# A nanobody on a bacterial PadR family regulator

The surface this nanobody covers on its target, a bacterial PadR family transcriptional regulator, is made of helices and adjoining loops, with charged side chains scattered among hydrophobic ones. All structures and binding outcomes here are computer predictions, not measurements.

Target: MSLEFILLGLLRRPASGYDLKKFFDEGIGYFWAAELSQIYPTLKRLEKRGWVRSRAAASKRGSGRRVYVTTPAGRRALREWLRGEPQFGDERFAYLAQVYFMDELKDLRQTIRFFGRMRDHFATKLDALRMLDRRWAEADPRYPDDLPTSELHLQLTLRKGLLSLEAHVLWCDEAIRRMGARLPGAKPRRPQPKRAS

Starting nanobody: DVQLVESGGGLVQPGGSLRLSCAASESIAYVIFLAWYRQGPGEQRELVAVISIFGSTYYADSVKGRFTISRDNAKNMVYLLMSNLRPEDTAVYYCNRGSIDPWGQGTQVTVSS

Backbone model:
């Protein structure tokens, strides 16, 4: 459902299915993932509806690729979708379910290691977004506050990704510290004042 | 990783025109921005032009109105059309995704009578 409209947005500039895959993997992967097994059937449906058209791209290397572009009808459908209410998905996080039931292992050190692996995962993604943020700031003197409105909207999603991943890393570090303090042989901590209820 | 190879430089007279090309080894459709930089003799590298994934552009004041950056995602190409060239435009020109990435060999532009 949402993938159709994301593709309509991306294809306002001509692109192949492979270009779209790379865009999901390296461009907007921080908020939407898609595989070729989802992308090509969706392109076929969009083309059947007349919302996207395609042509074979000329290539001197002999490797033909189909290039897709959103039609005027597809642009109208995209605008109608954008005028709608915010579309919230159901949030389902398997890693949170794992954390929720982790006491089944009866080994807090395993939970600490699990959080370490999650922290590494989130930190790696955060580093990638920070690199993009820095590269953009260095390349474009208008970044971020004086960007044209098209780039502003993209930057708003990048900013949300940065804040979210920073919070995820902070959460992991806090959890590891709290669990570490409970391990046998942990050094005593200074008492903290209790909060008034 | 995308490798970017610059070409199209040469010797041109003042007031002349030249089109630089930047060929990418992979798709540039996902690249949020691409830029041309230049470095004159004994000078630091400076930004010349930027083009975003949406086609919006920015130009350094020294080239505004004379240079045009464009991208062709289908061909994996970025171009810099330089018009009304001046001796001050003499430099090695580089195409890059930002100053953090490794620089290519560049392409030499020489504006001289």
């Amino acid at each position: 459902m949402s993938l159709e409209f994301i593709l309509l947005g991306l294809l306002r500039r001509p692109a192949s299915g492979y270009d779209l895959k790379k865009f999901f993997d390296e461009g907007i992967g921080y908020f939407w993932a898609a595989e070729l097994s989802q992308i090509y059937p969706t392109l076929k449906r969009l083309e059947k509806r007349g919302w996207v058209r395609s042509r074979a791209a000329a290539s001197k290397r002999g490797s033909g690729r189909r290039v897709y572009v959103t039609t005027p009808a597809g642009r109208r459908a995209l605008r109608e979708w954008l005028r709608g209410e915010p579309q919230f998905g159901d949030e389902r996080f398997a890693y949170l379910a794992q954390v929720y039931f982790m006491d089944e292992l009866k080994d807090l050190r395993q939970t600490i290691r699990f959080f370490g692996r999650m922290r590494d995962h989130f930190a790696t993604k955060l580093d990638a977004l920070r690199m993009l943020d820095r590269r953009w700031a260095e390349a474009d003197p208008r970044y971020p506050d004086d960007l044209p409105t098209s780039e502003l909207h993209l930057q708003l999603t990048l900013r949300k990704g940065l804040l979210s991943l920073e919070a995820h890393v902070l959460w992991c570090d806090e959890a590891i510290r709290r669990m570490g303090a409970r391990l046998p042989g942990a050094k005593p901590r200074r008492p903290q004042p209790k909060r008034a209820s | 990783d995308v490798q970017l190879v610059e070409s199209g430089g040469g010797l041109v007279q003042p007031g002349g025109s030249l089109r630089l090309s930047c060929a990418a080894s992979e798709s540039i459709a996902y690249v949020i921005f691409l830029a041309w930089y230049r470095q004159g003799p004994g000078e630091q590298r400076e930004l010349v032009a930027v083009i975003s994934i949406f086609g919006s552009t920015y130009y350094a004041d020294s080239v505004k109105g004379r240079f045009t950056i464009s991208r062709d995602n289908a061909k994996n190409m970025v171009y810099l059309l330089m018009s009304n060239l001046r001796p001050e435009d003499t430099a090695v020109y580089y195409c890059n995704r930002g100053s953090i990435d490794p620089w290519g060999q560049g392409t030499q532009v020489t504006v001289s009578s």

Residues are numbered sequentially along each chain, not by an antibody scheme. Every substitution is in the nanobody, and each variant is built on and compared with the best design so far.

## Around the target's Arg135 and Glu151

Is complex formation favoured or disfavoured by tyrosine in place of Phe33 (CDR1) with arginine in place of Ser56 (CDR2)?

Prediction: Strongly disfavoured. Phe33 lies against target Arg135, Trp136 and Ala139, while Ser56 touches target Pro148 and hydrogen-bonds to Glu151. Both replacements are larger and might crowd the interface, but the variant has no reliable pose to show this.

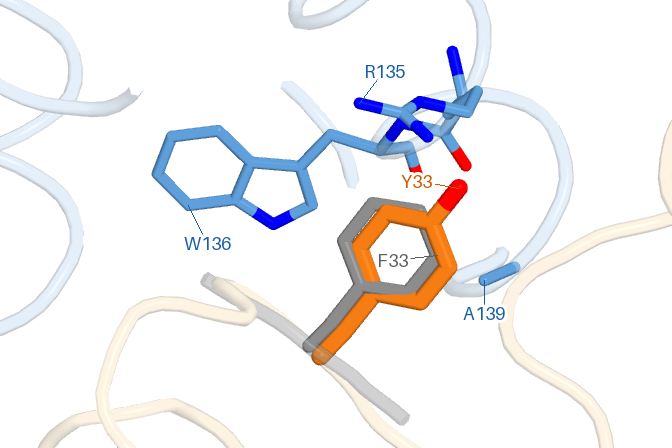
Tyrosine in place of Phe33 near Arg135, Trp136 and Ala139, with the old side chain gray, the new one orange and target residues blue. Only one of the repeated predictions is pictured each time, with dashes for its possible hydrogen bonds; a bond that most other predictions lack is treated as absent in the text.

Which way does affinity move with serine in place of Ile100 (CDR3)?

Prediction: It stays about level. Ile100 rests on target Met131, Arg134, Arg135 and Glu138, whereas serine only grazes Met131 and Arg135. Nanobody Phe54 also loses its backbone hydrogen bond to target Arg13. The isoleucine's packing apparently contributes little.

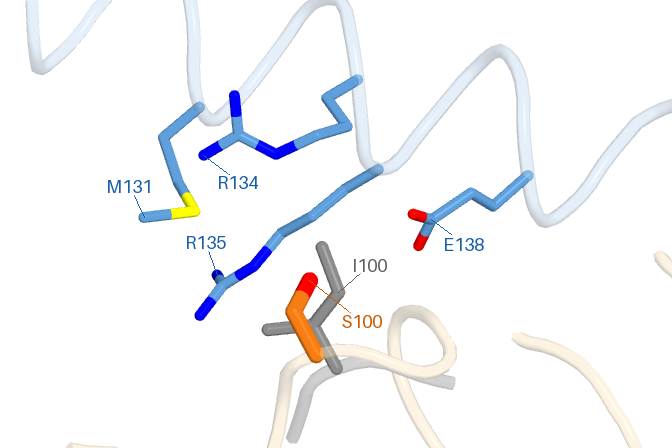
Serine in place of Ile100, with target Met131, Arg134, Arg135 and Glu138.

Is glutamate in place of Ile100 expected to enhance or reduce affinity?

Prediction: Neither. Glutamate trades much of the isoleucine's packing for a salt bridge to target Arg134, but sits near the negative Glu138. Attraction and repulsion may cancel.

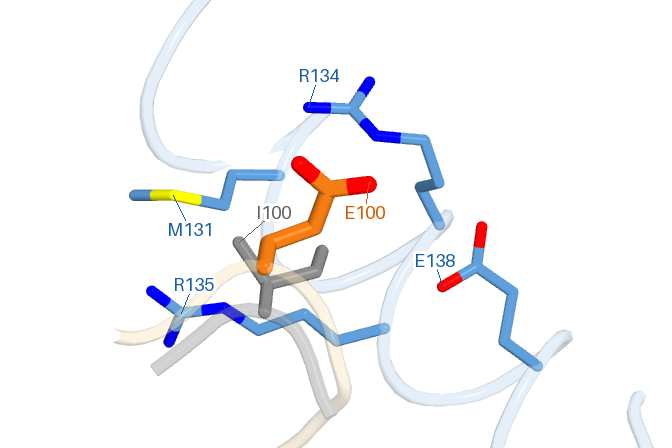
Glutamate in place of Ile100, with target Met131, Arg134, Arg135 and Glu138.

How does tyrosine in place of Phe33, with leucine in place of Ser52 (CDR2), alter the interaction?

Prediction: It is greatly diminished, and no dependable pose emerges. Leucine cannot make Ser52's hydrogen bond to target Glu151. Tyr33 is common to both severe setbacks, which makes it suspect, but it is not tested alone.

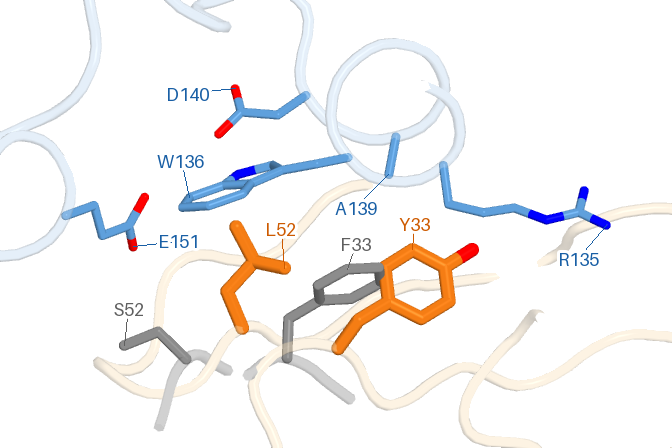
Tyrosine in place of Phe33 and leucine in place of Ser52, with target Arg135, Trp136, Ala139, Asp140 and Glu151.

True or false: proline in place of Ala35 (CDR1) with threonine in place of Ser99 (CDR3) weakens binding.

Prediction: False; binding strengthens, and both are carried forward. Ala35 has no lasting target contact, whereas proline meets Ala139. Threonine keeps the serine's hydrogen bond to target Glu138 and adds packing against it, and nanobody Val50 now reaches target Asp140. A snugger fit may explain the gain, though neither substitution can take sole credit.

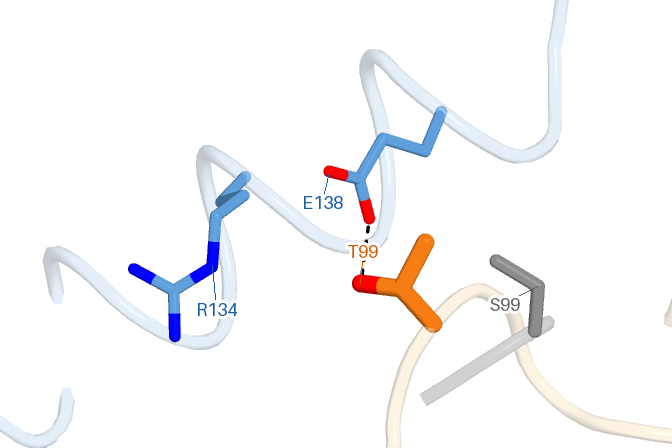
Threonine in place of Ser99, with target Arg134 and Glu138.

## The CDR1 side of the interface

Does tyrosine in place of Ala29 favour or disfavour the complex?

Prediction: It favours it, and Tyr29 is kept. Alanine touches only target Asp19. Tyrosine spreads across Leu10, Arg13, Ala15, Asp19, Leu20 and Phe23, hydrogen-bonding to Arg13 and the backbone of Leu10. Nanobody Ile53 also settles against Arg13. A ring tipped with a hydroxyl seems well suited to this roomy, partly polar patch.

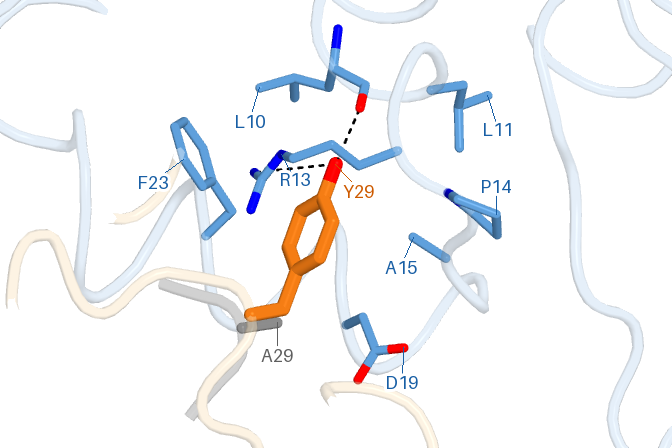
Tyrosine in place of Ala29, with target residues including Leu10, Arg13, Asp19 and Phe23.

Where does affinity go with arginine in place of Tyr30 and valine in place of Ile100?

Prediction: Essentially nowhere. Like the tyrosine, arginine lies along target Lys22, Phe23 and Glu26, though it misses Gly27. Its salt bridge to that glutamate may be offset by the nearby positive Lys22. Valine gives up the steady contacts of Ile100, again suggesting that they matter little.

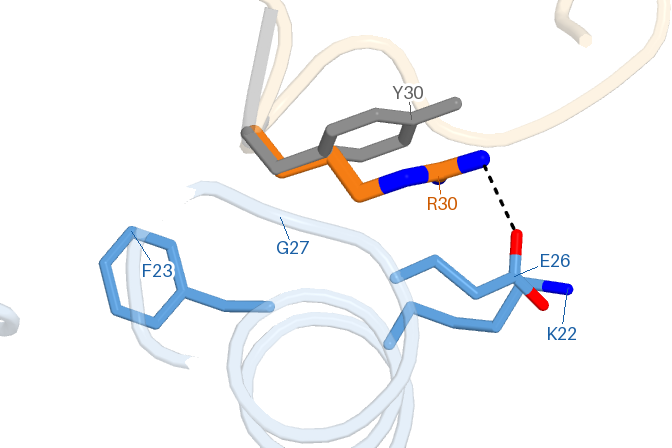
Arginine in place of Tyr30, with target Lys22, Phe23, Glu26 and Gly27.

Should alanine in place of Phe33, with glutamine in place of Thr57 (CDR2), enhance or reduce affinity?

Prediction: It should enhance it, and both are carried forward. Phe33 contacts target Leu132, Arg135, Trp136 and Ala139, while alanine just brushes the latter two. Gln57 retains the threonine's backbone hydrogen bond to target Arg142, and nanobody framework residue Tyr37 gains one to the backbone of target Glu138. Removing the ring may let the nanobody seat better, consistent with the Tyr33 variants, but glutamine's share is unknown.

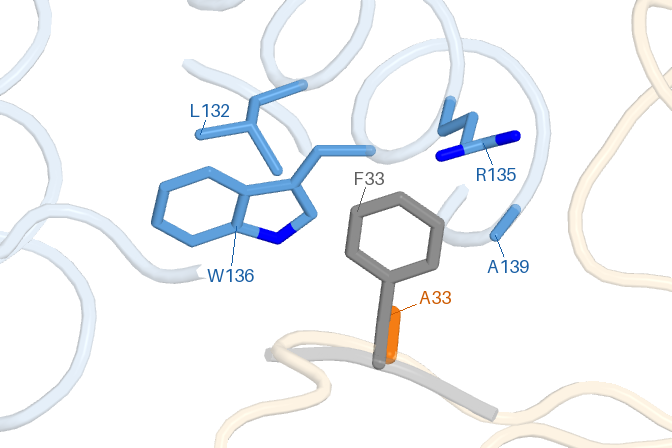
Alanine in place of Phe33, with target Leu132, Arg135, Trp136 and Ala139.

## The target loop from Asp140 to Arg142

What happens to the interaction with threonine in place of Val50 and aspartate in place of Tyr58, both in CDR2?

Prediction: It is largely unaltered. Threonine keeps valine's contact with target Asp140 and adds a hydrogen bond to the backbone of Ala139. Aspartate still touches target Arg142, but loses the tyrosine's packing on Pro141 and brings negative charge near Asp140. Gains and losses may balance.

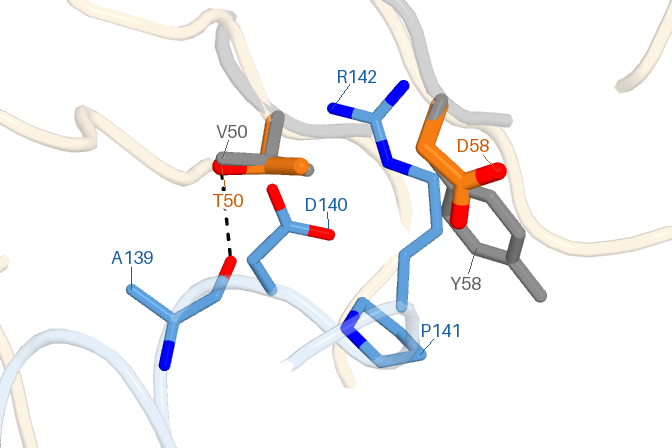
Threonine in place of Val50 and aspartate in place of Tyr58, with target Ala139, Asp140, Pro141 and Arg142.

True or false: arginine in place of Val50 makes the nanobody a weaker binder.

Prediction: True. Arginine still touches target Asp140 and forms salt bridges with it and Glu151, but approaches the positive Arg142. Nanobody Ser56 and Gln57 lose their hydrogen bonds to Arg142, and Phe54 loses contact with Glu151. The long, charged side chain appears to disrupt more than it adds.

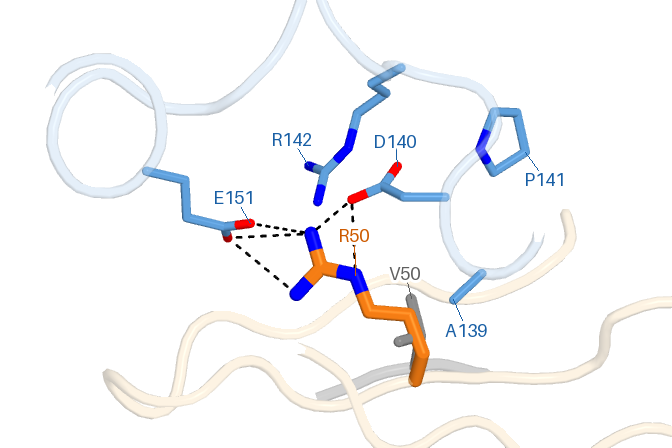
Arginine in place of Val50, with target residues including Asp140, Arg142 and Glu151.

## Beside the target's Asp19

Is complex formation helped or hindered by valine in place of Ser27 (CDR1)?

Prediction: Neither. Valine preserves the serine's packing against target Tyr18 and Lys22 but cannot hydrogen-bond to Asp19, so that bond seems dispensable.

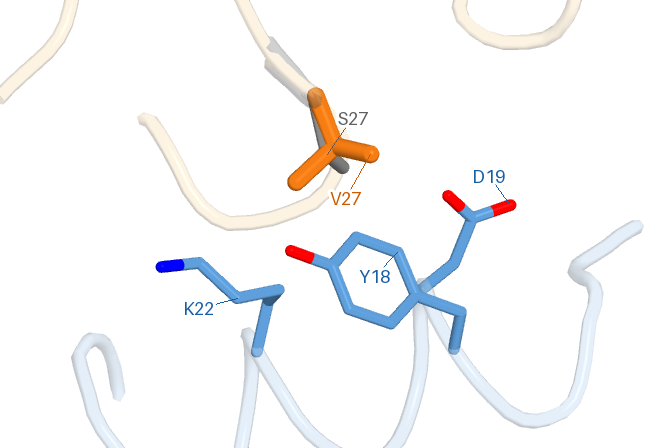
Valine in place of Ser27, with target Tyr18, Asp19 and Lys22.

In which direction does threonine in place of Ser27 move affinity?

Prediction: It hardly moves. Threonine keeps the hydrogen bond to target Asp19 and the contact with Lys22, but leaves Tyr18. This position appears to accept small side chains, polar or not.

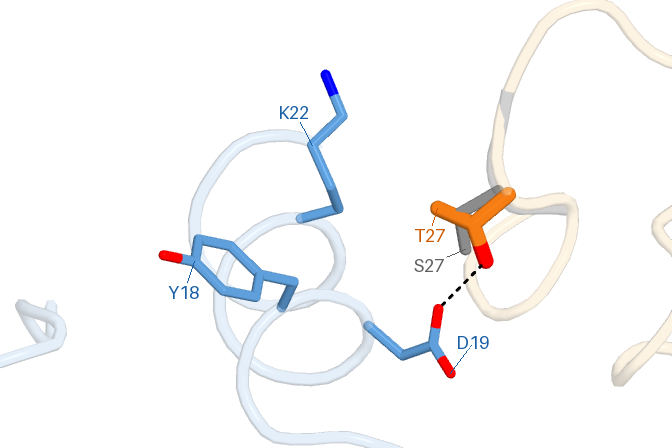
Threonine in place of Ser27, with target Tyr18, Asp19 and Lys22.

## The CDR2 side of the interface

Is glutamate in place of both Ser56 and Ile100 expected to raise or lower affinity?

Prediction: It is expected to lower it. Ser56 hydrogen-bonds to target Arg142 and Glu151. Glu56 loses those bonds and lies against Pro148 and the like-charged Glu151, while nanobody Gln57 loses its bond to Arg142. Glu100 again pairs with target Arg134 and was neutral alone on the starting design, so position 56 is the likelier cause.

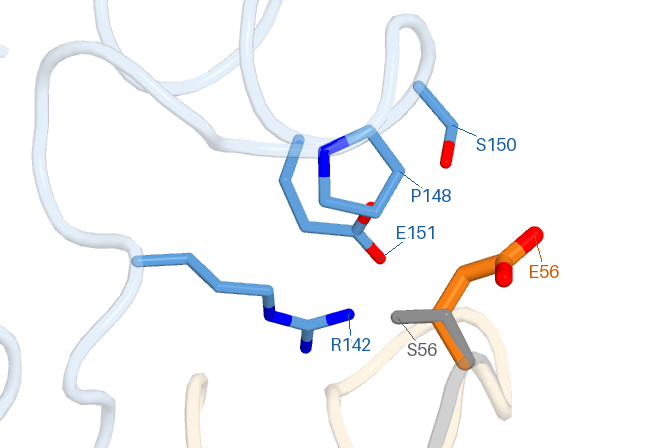
Glutamate in place of Ser56, with target Arg142, Pro148, Ser150 and Glu151.

How is the interaction altered by aspartate in place of Ser56 and glycine in place of Arg97 (CDR3)?

Prediction: It is sharply diminished, with no trustworthy pose. Aspartate would replace the serine's hydroxyl with negative charge beside target Glu151. Glycine removes Arg97's packing against target Arg135, along with their like-charge clash, and may loosen CDR3. Either substitution could be responsible.

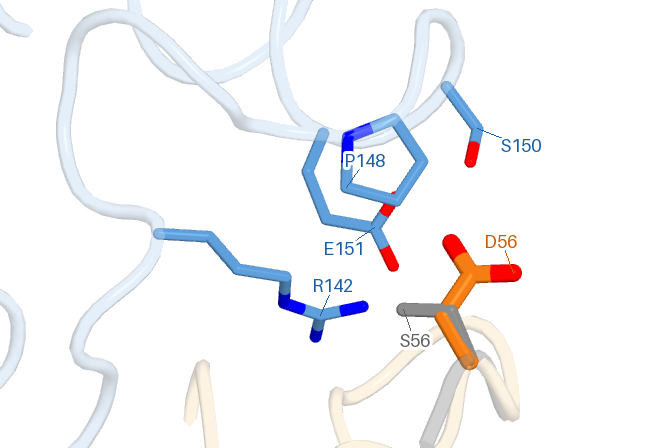
Aspartate in place of Ser56, laid onto the earlier design's pose, with target Arg142, Pro148, Ser150 and Glu151.

True or false: histidine in place of Tyr58 weakens binding.

Prediction: False; binding barely shifts. Histidine covers target Pro141 and Arg142 as tyrosine does, so the smaller ring seems sufficient.

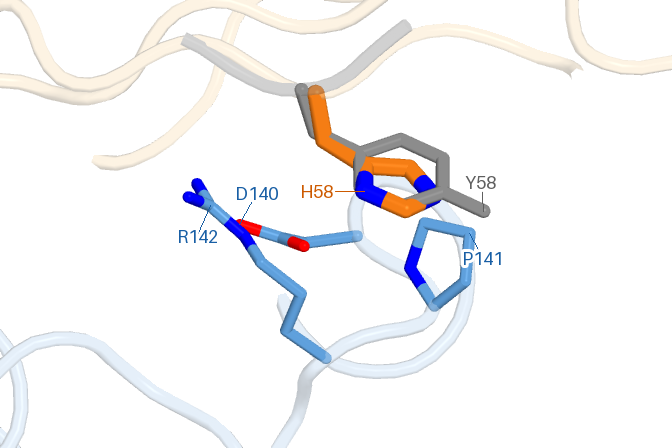
Histidine in place of Tyr58, with target Asp140, Pro141 and Arg142.

Is the complex favoured or disfavoured by threonine in place of Ile53 with phenylalanine in place of Tyr58?

Prediction: Disfavoured. Phenylalanine preserves the contacts with target Pro141 and Arg142. Threonine keeps the backbone bond to target Arg13 but exchanges isoleucine's packing there for another hydrogen bond, and nanobody Tyr29 loses its backbone bond to Arg13. Since position 58 tolerates histidine, Thr53 is the more probable cause, though it is not isolated.

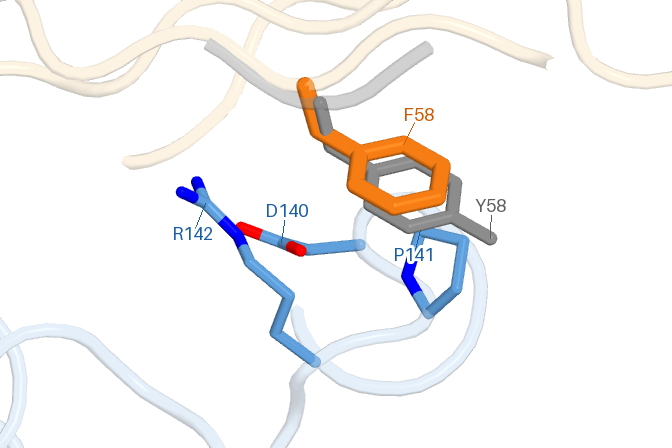
Phenylalanine in place of Tyr58, with target Asp140, Pro141 and Arg142.

## The complex as a whole

The best design overall carries Tyr29, Ala33, Pro35, Gln57 and Thr99. It has a confidently modelled interface and is predicted to bind far better than the starting nanobody.

Final nanobody: DVQLVESGGGLVQPGGSLRLSCAASESIYYVIALPWYRQGPGEQRELVAVISIFGSQYYADSVKGRFTISRDNAKNMVYLLMSNLRPEDTAVYYCNRGTIDPWGQGTQVTVSS

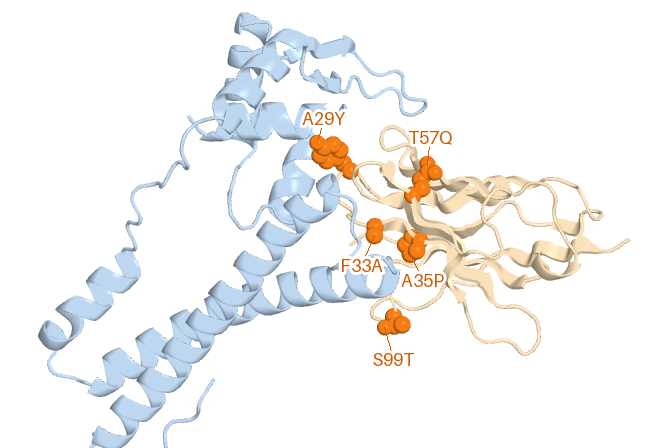
The whole final complex, with the target pale blue, the nanobody pale orange and the side chains that differ from the start as orange spheres.

## What this target wants from a binder

The predictions most clearly favour tyrosine at nanobody position 29, filling the patch between target Leu10, Arg13 and Phe23, with hydrophobic Ile53 alongside. Near target Glu138 and Ala139 they favour compact side chains: Pro35 with Thr99, and Ala33, which arrives with Gln57.

They also favour a small, uncharged residue at 50 and keeping Ser52 and Ser56, whose hydroxyls engage target Glu151. Nanobody Ile32 and Phe54 supply hydrophobic packing on target Leu154, and nanobody Glu26 and Asp101 form salt bridges to target Lys22 and Arg135, though none of these is varied.

Positions 27, 58 and 100 appear tolerant. Avoid arginine at 50 and, on the evidence of paired substitutions, be wary of charge at 56, tyrosine at 33, leucine at 52, threonine at 53 and glycine at 97. On this surface of mixed charge, no variant that adds a salt bridge is predicted to bind better.